The target is the outer-membrane lipoprotein LolB from Ferrimonas: MLKRRYHPYFIALFLMWLSGCATAPPASRDSASPTDLTRWQLKGKLAIIQPDERLSVNLHWQHDGNRDDLRLTNLFGSTLITLQASENGAKIRYQDQTYTGDNTSELLGRLTGWPVPLTDLSRWILGQGSQDEGEMVLDANGWPAQVILTLDPSQPPWQMNYQGWQQVEGYRIPRMVSLRQGDNRLKLALSDWQPESSR

The starting binder is a 118-residue nanobody: QVQLVESGGGLVQPGGSLRLSCAASGFTFSKAAMTWVRQAPGKGPEWIAVISSDGYTLKTDSTKGRFTISRDNAKNTLYLQMTSLKPEDTALYYCAKHSPGGLEISYRGPGTQVTVSS

Predicted starting complex, target first:
């Protein structure tokens, strides 16, 4: 039986940050990035907020390499939507029908009226983008506090705010992410994070 | 208070056409996804078509492209253009407002009866 080998990678990353260099990298303490994993699972509560109304749902998100599986359920456990996204396309189950397409954001927008670019946002929801990808403000520990990202110039920018950074099984994870585009807001409270498939 | 009031139903012969309207008030219509649902006697509800706030549409295969959903955000009105009507299209047709994110129906109107009979 082969074991997962987290320790040498984690130790090597930590030692690399202790070296002096011409430009100081962002501070990284005793935490690894979730993007170092090919597999993880996330559970949380998602609030979808519009000027007149809000809806709160449960989110289950399975990430496996280049594939994402999402399920949103209402507070009574009924499934409202499932989404499977990969480099080969998207599949959405919505209102007892199955739909397929090449682009998850376009397909989701057609079905729900809100084209959320989940494939592009998966790294950003976990606060794992780079400063070169958008306008980013860091906290005192060098972790994202706010990100402003323009994915489509014809649409308002996405603004993300991160709260309650914590360490879960050696990885840094935000407790809450607030996302805003125009008058539409999302708040995701992460209740459970599980790295790798052996769990 | 959210209100949805359908109109335009009635008795029509097979092959005929009808245009259903849904007057909406009590919410920001231009920001909501809207849908048409029908319910035949003794059957469960069947969604017919959905239209996003931006005007994108998706429709069920069961109507074979005979029905077209549209919206006029300036008039807060949803439409369903029905053509080549068949007896199996006989049902109560109602419009519905989706919740934020379009994930579920949050309100529906009382409906308008469509009867297709020779």
């Amino acid at each position: 039986m082969l074991k997962r080998r987290y320790h040498p990678y984690f130790i090597a990353l930590f030692l690399m940050w202790l070296s002096g260099c011409a430009t100081a990298p962002p501070a990284s303490r005793d935490s690894a990035s979730p993007t170092d994993l090919t597999r993880w699972q996330l559970k949380g509560k998602l609030a979808i907020i519009q000027p007149d109304e809000r809806l709160s749902v449960n989110l289950h998100w399975q990430h496996d390499g280049n594939r994402d599986d999402l399920r949103l359920t209402n507070l009574f456990g009924s499934t409202l939507i499932t989404l499977q996204a990969s480099e080969n396309g998207a599949k959405i189950r919505y209102q007892d029908q199955t739909y397929t397409g090449d682009n998850t954001s376009e397909l989701l927008g057609r079905l729900t009226g809100w084209p959320v670019p989940l494939t592009d946002l998966s790294r950003w929801i976990l606060g794992q983008g780079s400063q070169d990808e958008g306008e980013m403000v860091l906290d005192a520990n060098g972790w994202p506090a706010q990100v402003i990202l323009t994915l489509d110039p014809s649409q308002p920018p996405w603004q993300m705010n991160y709260q309650g950074w914590q360490q879960v099984e050696g990885y840094r994870i935000p407790r809450m992410v607030s996302l805003r585009q125009g008058d539409n807001r999302l708040k995701l409270a992460l209740s459970d994070w599980q790295p790798e498939s052996s769990r | 208070q959210v209100q949805l009031v359908e109109s335009g139903g009635g008795l029509v012969q097979p092959g005929g056409s009808l245009r259903l309207s849904c007057a909406a008030s009590g919410f920001t219509f231009s920001k909501a996804a809207m849908t048409w649902v029908r319910q035949a006697p003794g059957k469960g509800p069947e969604w017919i078509a959905v239209i996003s706030s931006d005007g994108y549409t998706l429709k069920t295969d069961s109507t074979k492209g005979r029905f077209t959903i549209s919206r006029d955000n300036a008039k807060n009105t949803l439409y369903l253009q029905m053509t080549s009507l068949k007896p199996e299209d006989t049902a109560l047709y109602y419009c519905a407002k989706h919740s934020p994110g379009g994930l579920e129906i949050s309100y529906r109107g009382p409906g308008t009866q469509v009867t297709v009979s020779s």

The site on LolB combines hydrophobic strand residues (Ile48, Leu55, Leu72, Leu80, Ile81) with acidic Glu53, a strand region bearing Tyr94, Gln97 and Tyr99, and a helical stretch from Gly109 to Thr112. The nanobody's CDR3 loop covers the hydrophobic patch, while CDR2 lies by the helix. Numbering is sequential along each chain and follows no antibody scheme.

All structures and outcomes here are predictions, and no binding has been measured. Each trial is compared with the baseline, the best design up to that point.

## Trial 1: positions 103 and 104

What do the CDR3 swaps L103Q and E104R do together?

Computed binding goes down, and neither is kept. The binder's Leu103 sits in the hydrophobic patch, while its Glu104 only grazes target Leu55 and Leu80. The variant cannot be placed reliably. Polar glutamine may suit the patch poorly, but the charge reversal could also be responsible.

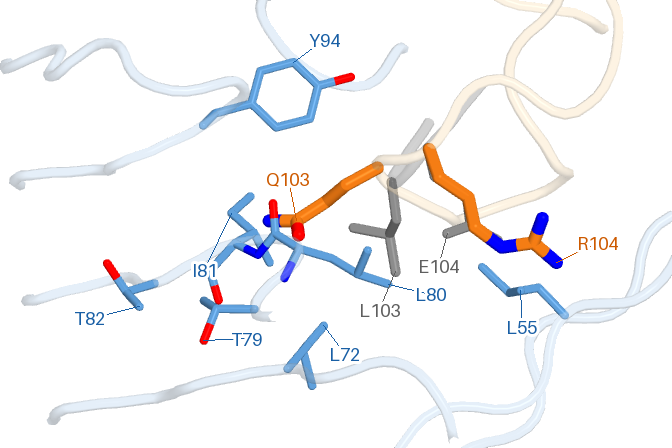
L103Q and E104R on the earlier pose near Leu55, Leu80 and Ile81, with old side chains gray, new ones orange and target residues blue. In every panel, a dashed line is a polar contact in that particular model; the description keeps to bonds found in a majority of the models.

## Trial 2: position 104

How does E104F fare on its own?

It is inferior by the score and is dropped. Glutamate makes only light contact with target Leu55 and Leu80. An aromatic ring might seem a match for those leucines, yet no dependable complex emerges, so the cause is unclear.

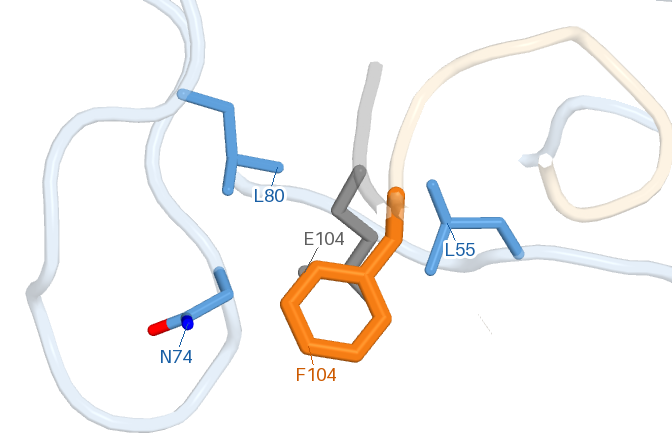
E104F laid onto the earlier pose, with target Leu55, Asn74 and Leu80.

## Trial 3: position 101

What happens when G101L adds a side chain in CDR3?

The result is a predicted loss, so glycine stays. The backbone of binder Gly101 hydrogen-bonds to target Thr112, whereas the leucine variant has no clear placement. The loop may need glycine's small size or backbone freedom here.

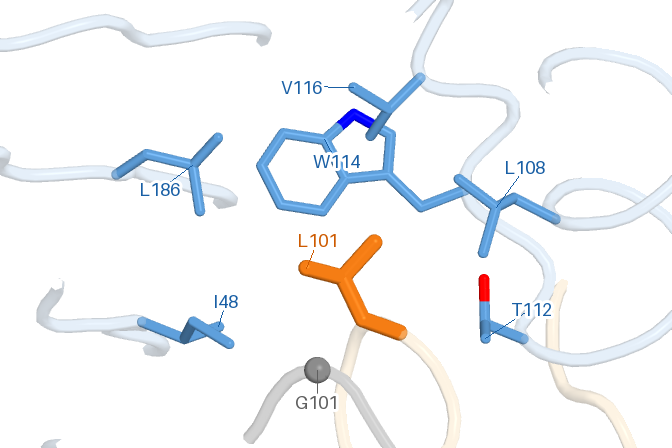
G101L among target Ile48, Leu108, Thr112 and Trp114.

## Trial 4: positions 53 and 97

What comes of pairing S53R in CDR2 with K97T in CDR3?

The pair is inferior by the score, and the baseline stands. Binder Ser53 only brushes target Gly113, but binder Lys97 forms a salt bridge with target Glu53. The variant's position is uncertain. Threonine cannot supply the positive charge, which is a plausible cost, though the bulky arginine may contribute.

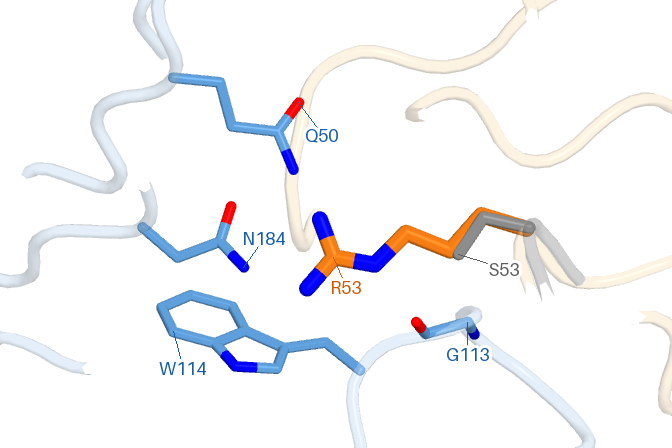
S53R on the earlier pose, near target Gln50, Gly113 and Trp114.

## Trial 5: position 52

How does S52R in CDR2 affect the design?

Computed binding goes up, and the swap joins the baseline. Serine rests against target Gly113. Arginine keeps that contact and adds hydrogen bonds to the backbone of target Gly109 and Arg110. Its long, positively charged side chain probably suits the carbonyl oxygens near the helix end. Elsewhere, binder His98 loses its hydrogen bond to target Tyr94.

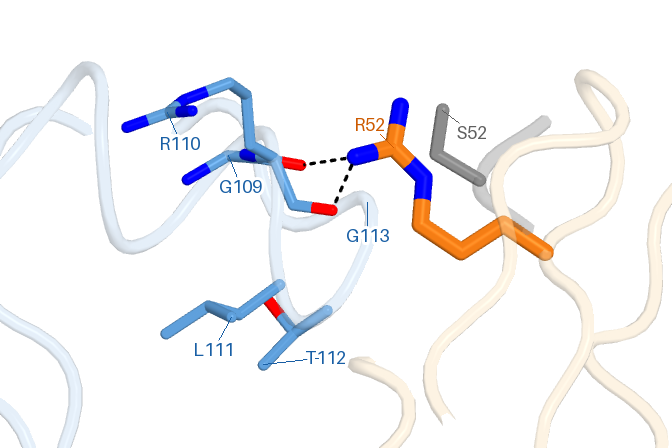
S52R beside the target stretch from Gly109 to Gly113.

## Trial 6: position 104

With Arg52 in the binder, what does E104P do?

It brings a large predicted loss and is discarded. In this baseline, binder Glu104 lies against target Leu55 and Leu80 and hydrogen-bonds to target Asn74. No reliable arrangement is found with proline, which lacks a polar side chain and may also distort CDR3.

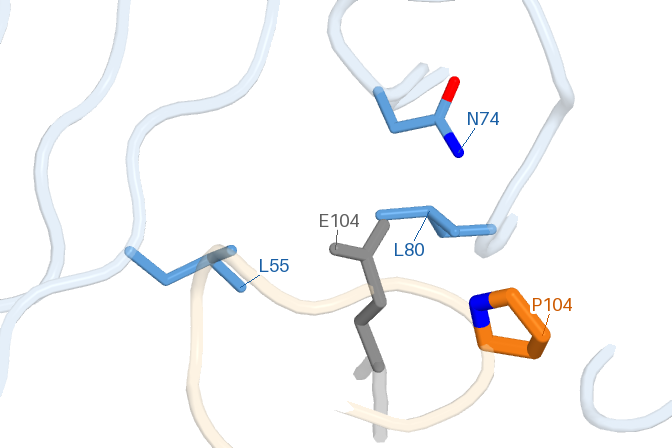
E104P overlaid on the earlier pose, with target Leu55, Asn74 and Leu80.

## Trial 7: positions 98 and 99

What if H98L and S99H shift the histidine one place along CDR3?

This design is superior by the score, and both swaps are carried forward. Like the serine before it, binder His99 contacts target Leu55, but it also hydrogen-bonds to target Glu53. Binder position 98 has little contact before or after.

The binder's framework gains contacts with target Gln97 through Thr60 and Asp61, while its Lys31 loses a salt bridge to target Asp183. The new bond to Glu53 may help, but neither swap can be credited alone.

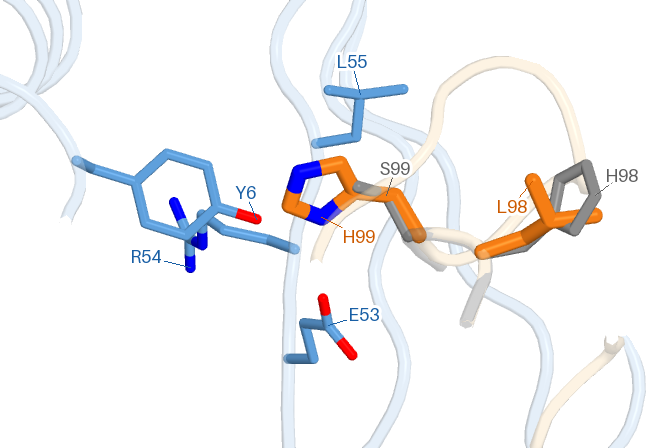
H98L and S99H near target Glu53, Arg54 and Leu55, with the old binder laid onto the new pose.

## Trial 8: position 59

What follows when K59S removes a charge from CDR2?

Computed binding is essentially unchanged, and the baseline keeps lysine. Lysine skims target Tyr99 and serine skims target Gln97, while binder Thr60 trades packing against Gln97 for a hydrogen bond. The side chain at 59 seems to contribute little.

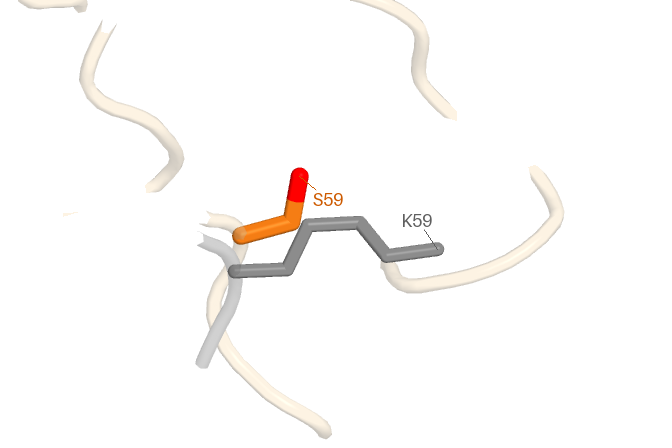
K59S, with no target residue close enough to be drawn.

## Trial 9: positions 50 and 101

How do V50W in CDR2 and G101Q in CDR3 fare together?

They are far inferior by the score, and both are dropped. Binder Val50 lightly touches target Tyr94, as binder Gly101 does target Ile48 and Thr112. The variant yields no trustworthy complex. Both swaps add bulk, and either could crowd the interface.

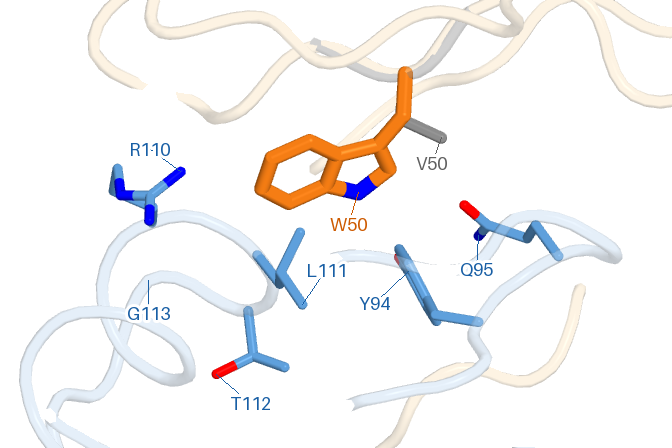
V50W on the earlier pose, near target Tyr94, Gln95 and Leu111.

## Trial 10: positions 100 and 103

What is the effect of P100M with L103W in CDR3?

Computed binding goes down sharply, leaving the baseline as it is. Binder Pro100 nestles against target Ile48, Gln50, Glu53 and Arg54, and binder Leu103 against target Ile48, Leu80, Ile81 and Tyr94.

The variant docks differently. Methionine meets target Ile48, Gln50 and Thr112 and makes a backbone hydrogen bond to Glu53, while tryptophan meets target Ile81, Ile92, Leu108 and Thr112. The larger pair finds contacts but perhaps cannot fit the original arrangement.

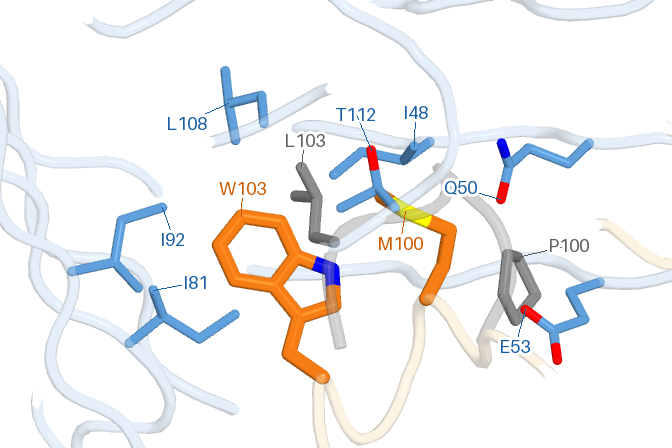
P100M and L103W near target Ile48, Gln50, Ile81 and Thr112, with the old binder laid onto the new pose.

## Trial 11: positions 103 and 104

Where does L103I combined with E104Y leave the design?

The predicted loss is large, and neither swap stays. Binder Leu103 occupies the hydrophobic patch and binder Glu104 hydrogen-bonds to target Asn74, but their replacements cannot be located with confidence. Tyrosine's showing echoes that of phenylalanine at 104, although isoleucine's different branching may matter too.

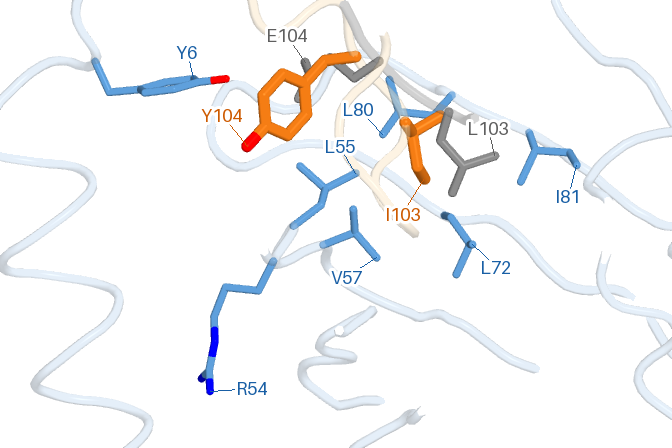
L103I and E104Y on the earlier pose, with target Leu55, Leu72, Leu80 and Ile81.

## Trial 12: position 52

What happens when R52G removes this CDR2 side chain?

Computed binding holds about level, and arginine remains in the baseline. Glycine makes no lasting target contact, giving up the hydrogen bonds to target Gly109 and Arg110. The contacts do not explain the tie, which suggests those bonds are dispensable in this baseline.

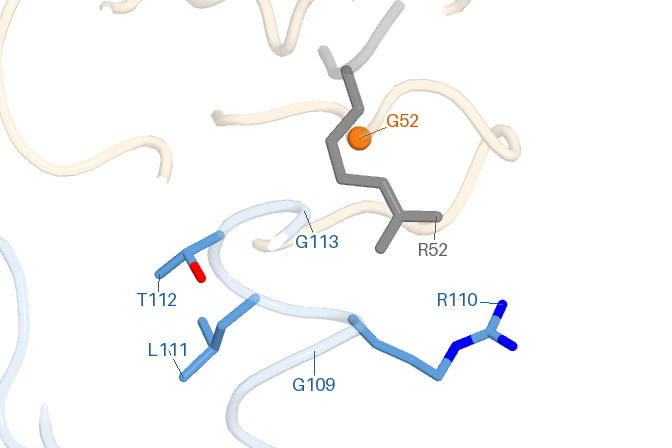
R52G beside target Gly109, Arg110, Thr112 and Gly113.

## Trial 13: position 102

How does the design respond to G102K in CDR3?

It becomes far inferior by the score, so glycine is retained. Binder Gly102 hydrogen-bonds through its backbone to target Tyr94. With lysine there is no convincing placement, possibly because a long, charged side chain fits badly beside the hydrophobic patch.

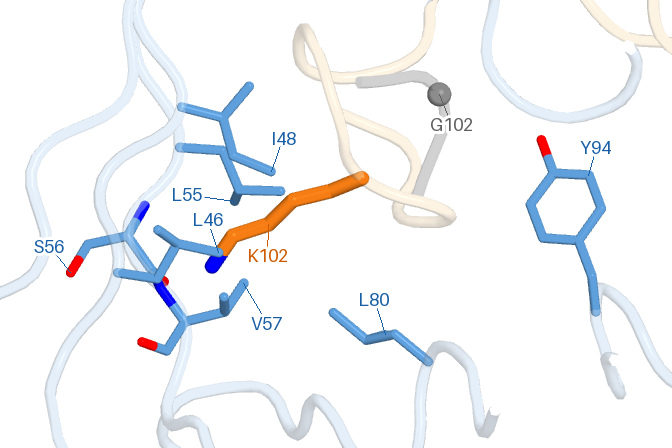
G102K laid onto the earlier pose, among target Ile48, Leu55, Leu80 and Tyr94.

## Trial 14: position 98

What does the smaller side chain of L98V do in CDR3?

It gives a predicted loss, and leucine stays. Leucine grazes target Glu53, while valine has no persistent contact. Nearby, binder Pro100 loses contact with target Arg54, although binder His99 and Ser106 gain contacts with Glu53. The effect may be indirect, acting through loop shape.

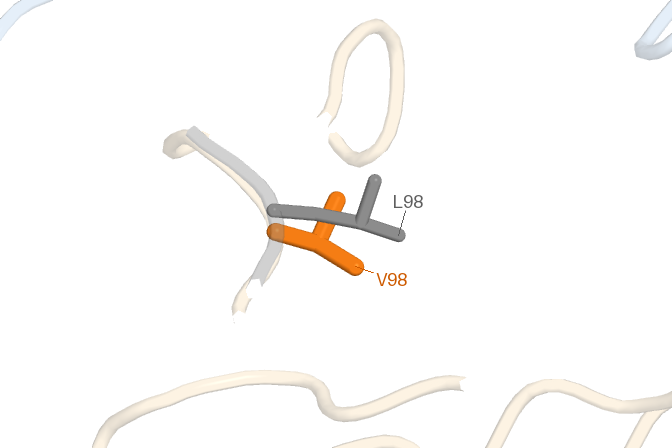
L98V, with no target residue near enough to appear.

## Trial 15: position 58

What comes of L58I, which moves a side-chain branch in CDR2?

A predicted gain follows, making this the new baseline. Leucine contacts only target Leu111, whereas isoleucine also reaches target Tyr94 and Tyr99. Its shape appears to fit this aromatic, hydrophobic surface more closely.

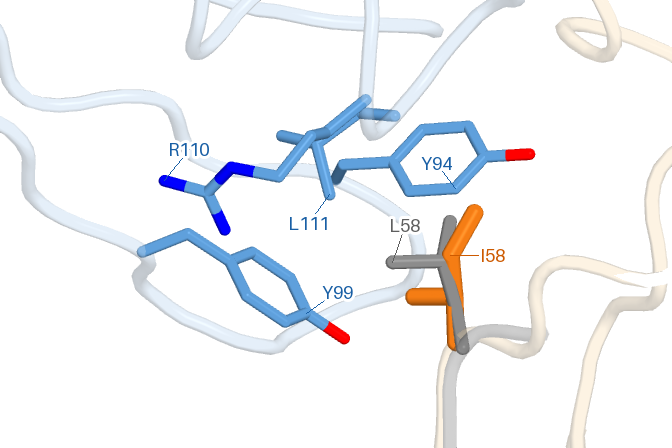
L58I with target Tyr94, Tyr99, Arg110 and Leu111.

## Trial 16: position 52

With Ile58 in the binder, how does R52N fare?

Computed binding goes down steeply, and arginine is kept. Asparagine still hydrogen-bonds to the backbone of target Arg110 but loses target Gly109 and Gly113, while binder Leu103 gains contact with target Leu55. Since glycine gives up more without a penalty in an earlier baseline, lost contacts alone do not explain this result.

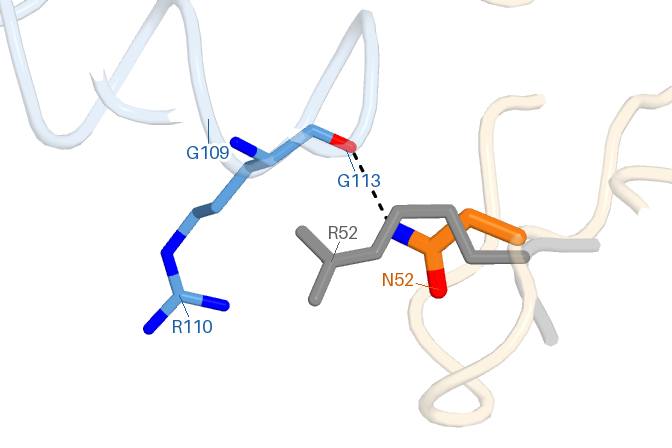
R52N beside target Gly109, Arg110 and Gly113.

## The resulting design

The best design carries S52R, L58I, H98L and S99H. It is far superior to the start by the score, and its interface is predicted with moderate confidence.

Its sequence is: QVQLVESGGGLVQPGGSLRLSCAASGFTFSKAAMTWVRQAPGKGPEWIAVIRSDGYTIKTDSTKGRFTISRDNAKNTLYLQMTSLKPEDTALYYCAKLHPGGLEISYRGPGTQVTVSS

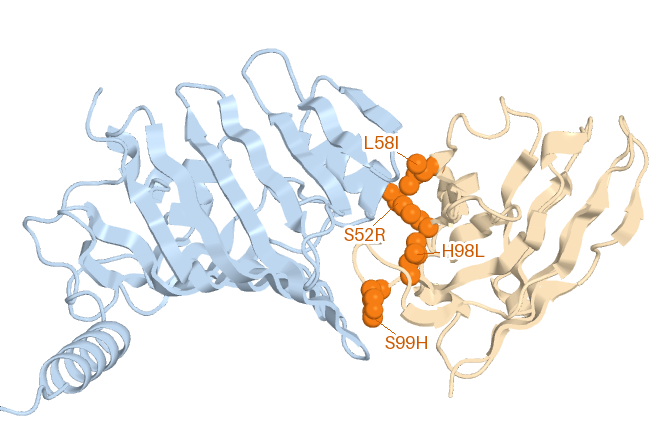
The whole final complex, with the target pale blue, the binder pale orange and side chains that differ from the start as orange spheres.

## What does LolB want from a binder?

The predictions favor a CDR3 with Pro100 against target Ile48 and its neighbours, glycines at 101 and 102, and Leu103 on target Leu80, Ile81 and Tyr94. Around these lie polar partners: binder Lys97 and His99 for target Glu53, and binder Glu104 for target Asn74. The evidence for positions 97, 99, 100 and 103 comes only from paired swaps.

In CDR2, they favor isoleucine at 58 against target Tyr94, Tyr99 and Leu111. Arginine at 52 reaches the target helix backbone, though glycine does about as well where tried. The binder's framework adds contacts from Trp47 to target Gln95, and from Thr60 and Asp61 to target Gln97.

The predictions argue against added bulk across binder positions 100 to 103, an aromatic residue or proline at 104, valine at 98 and asparagine at 52.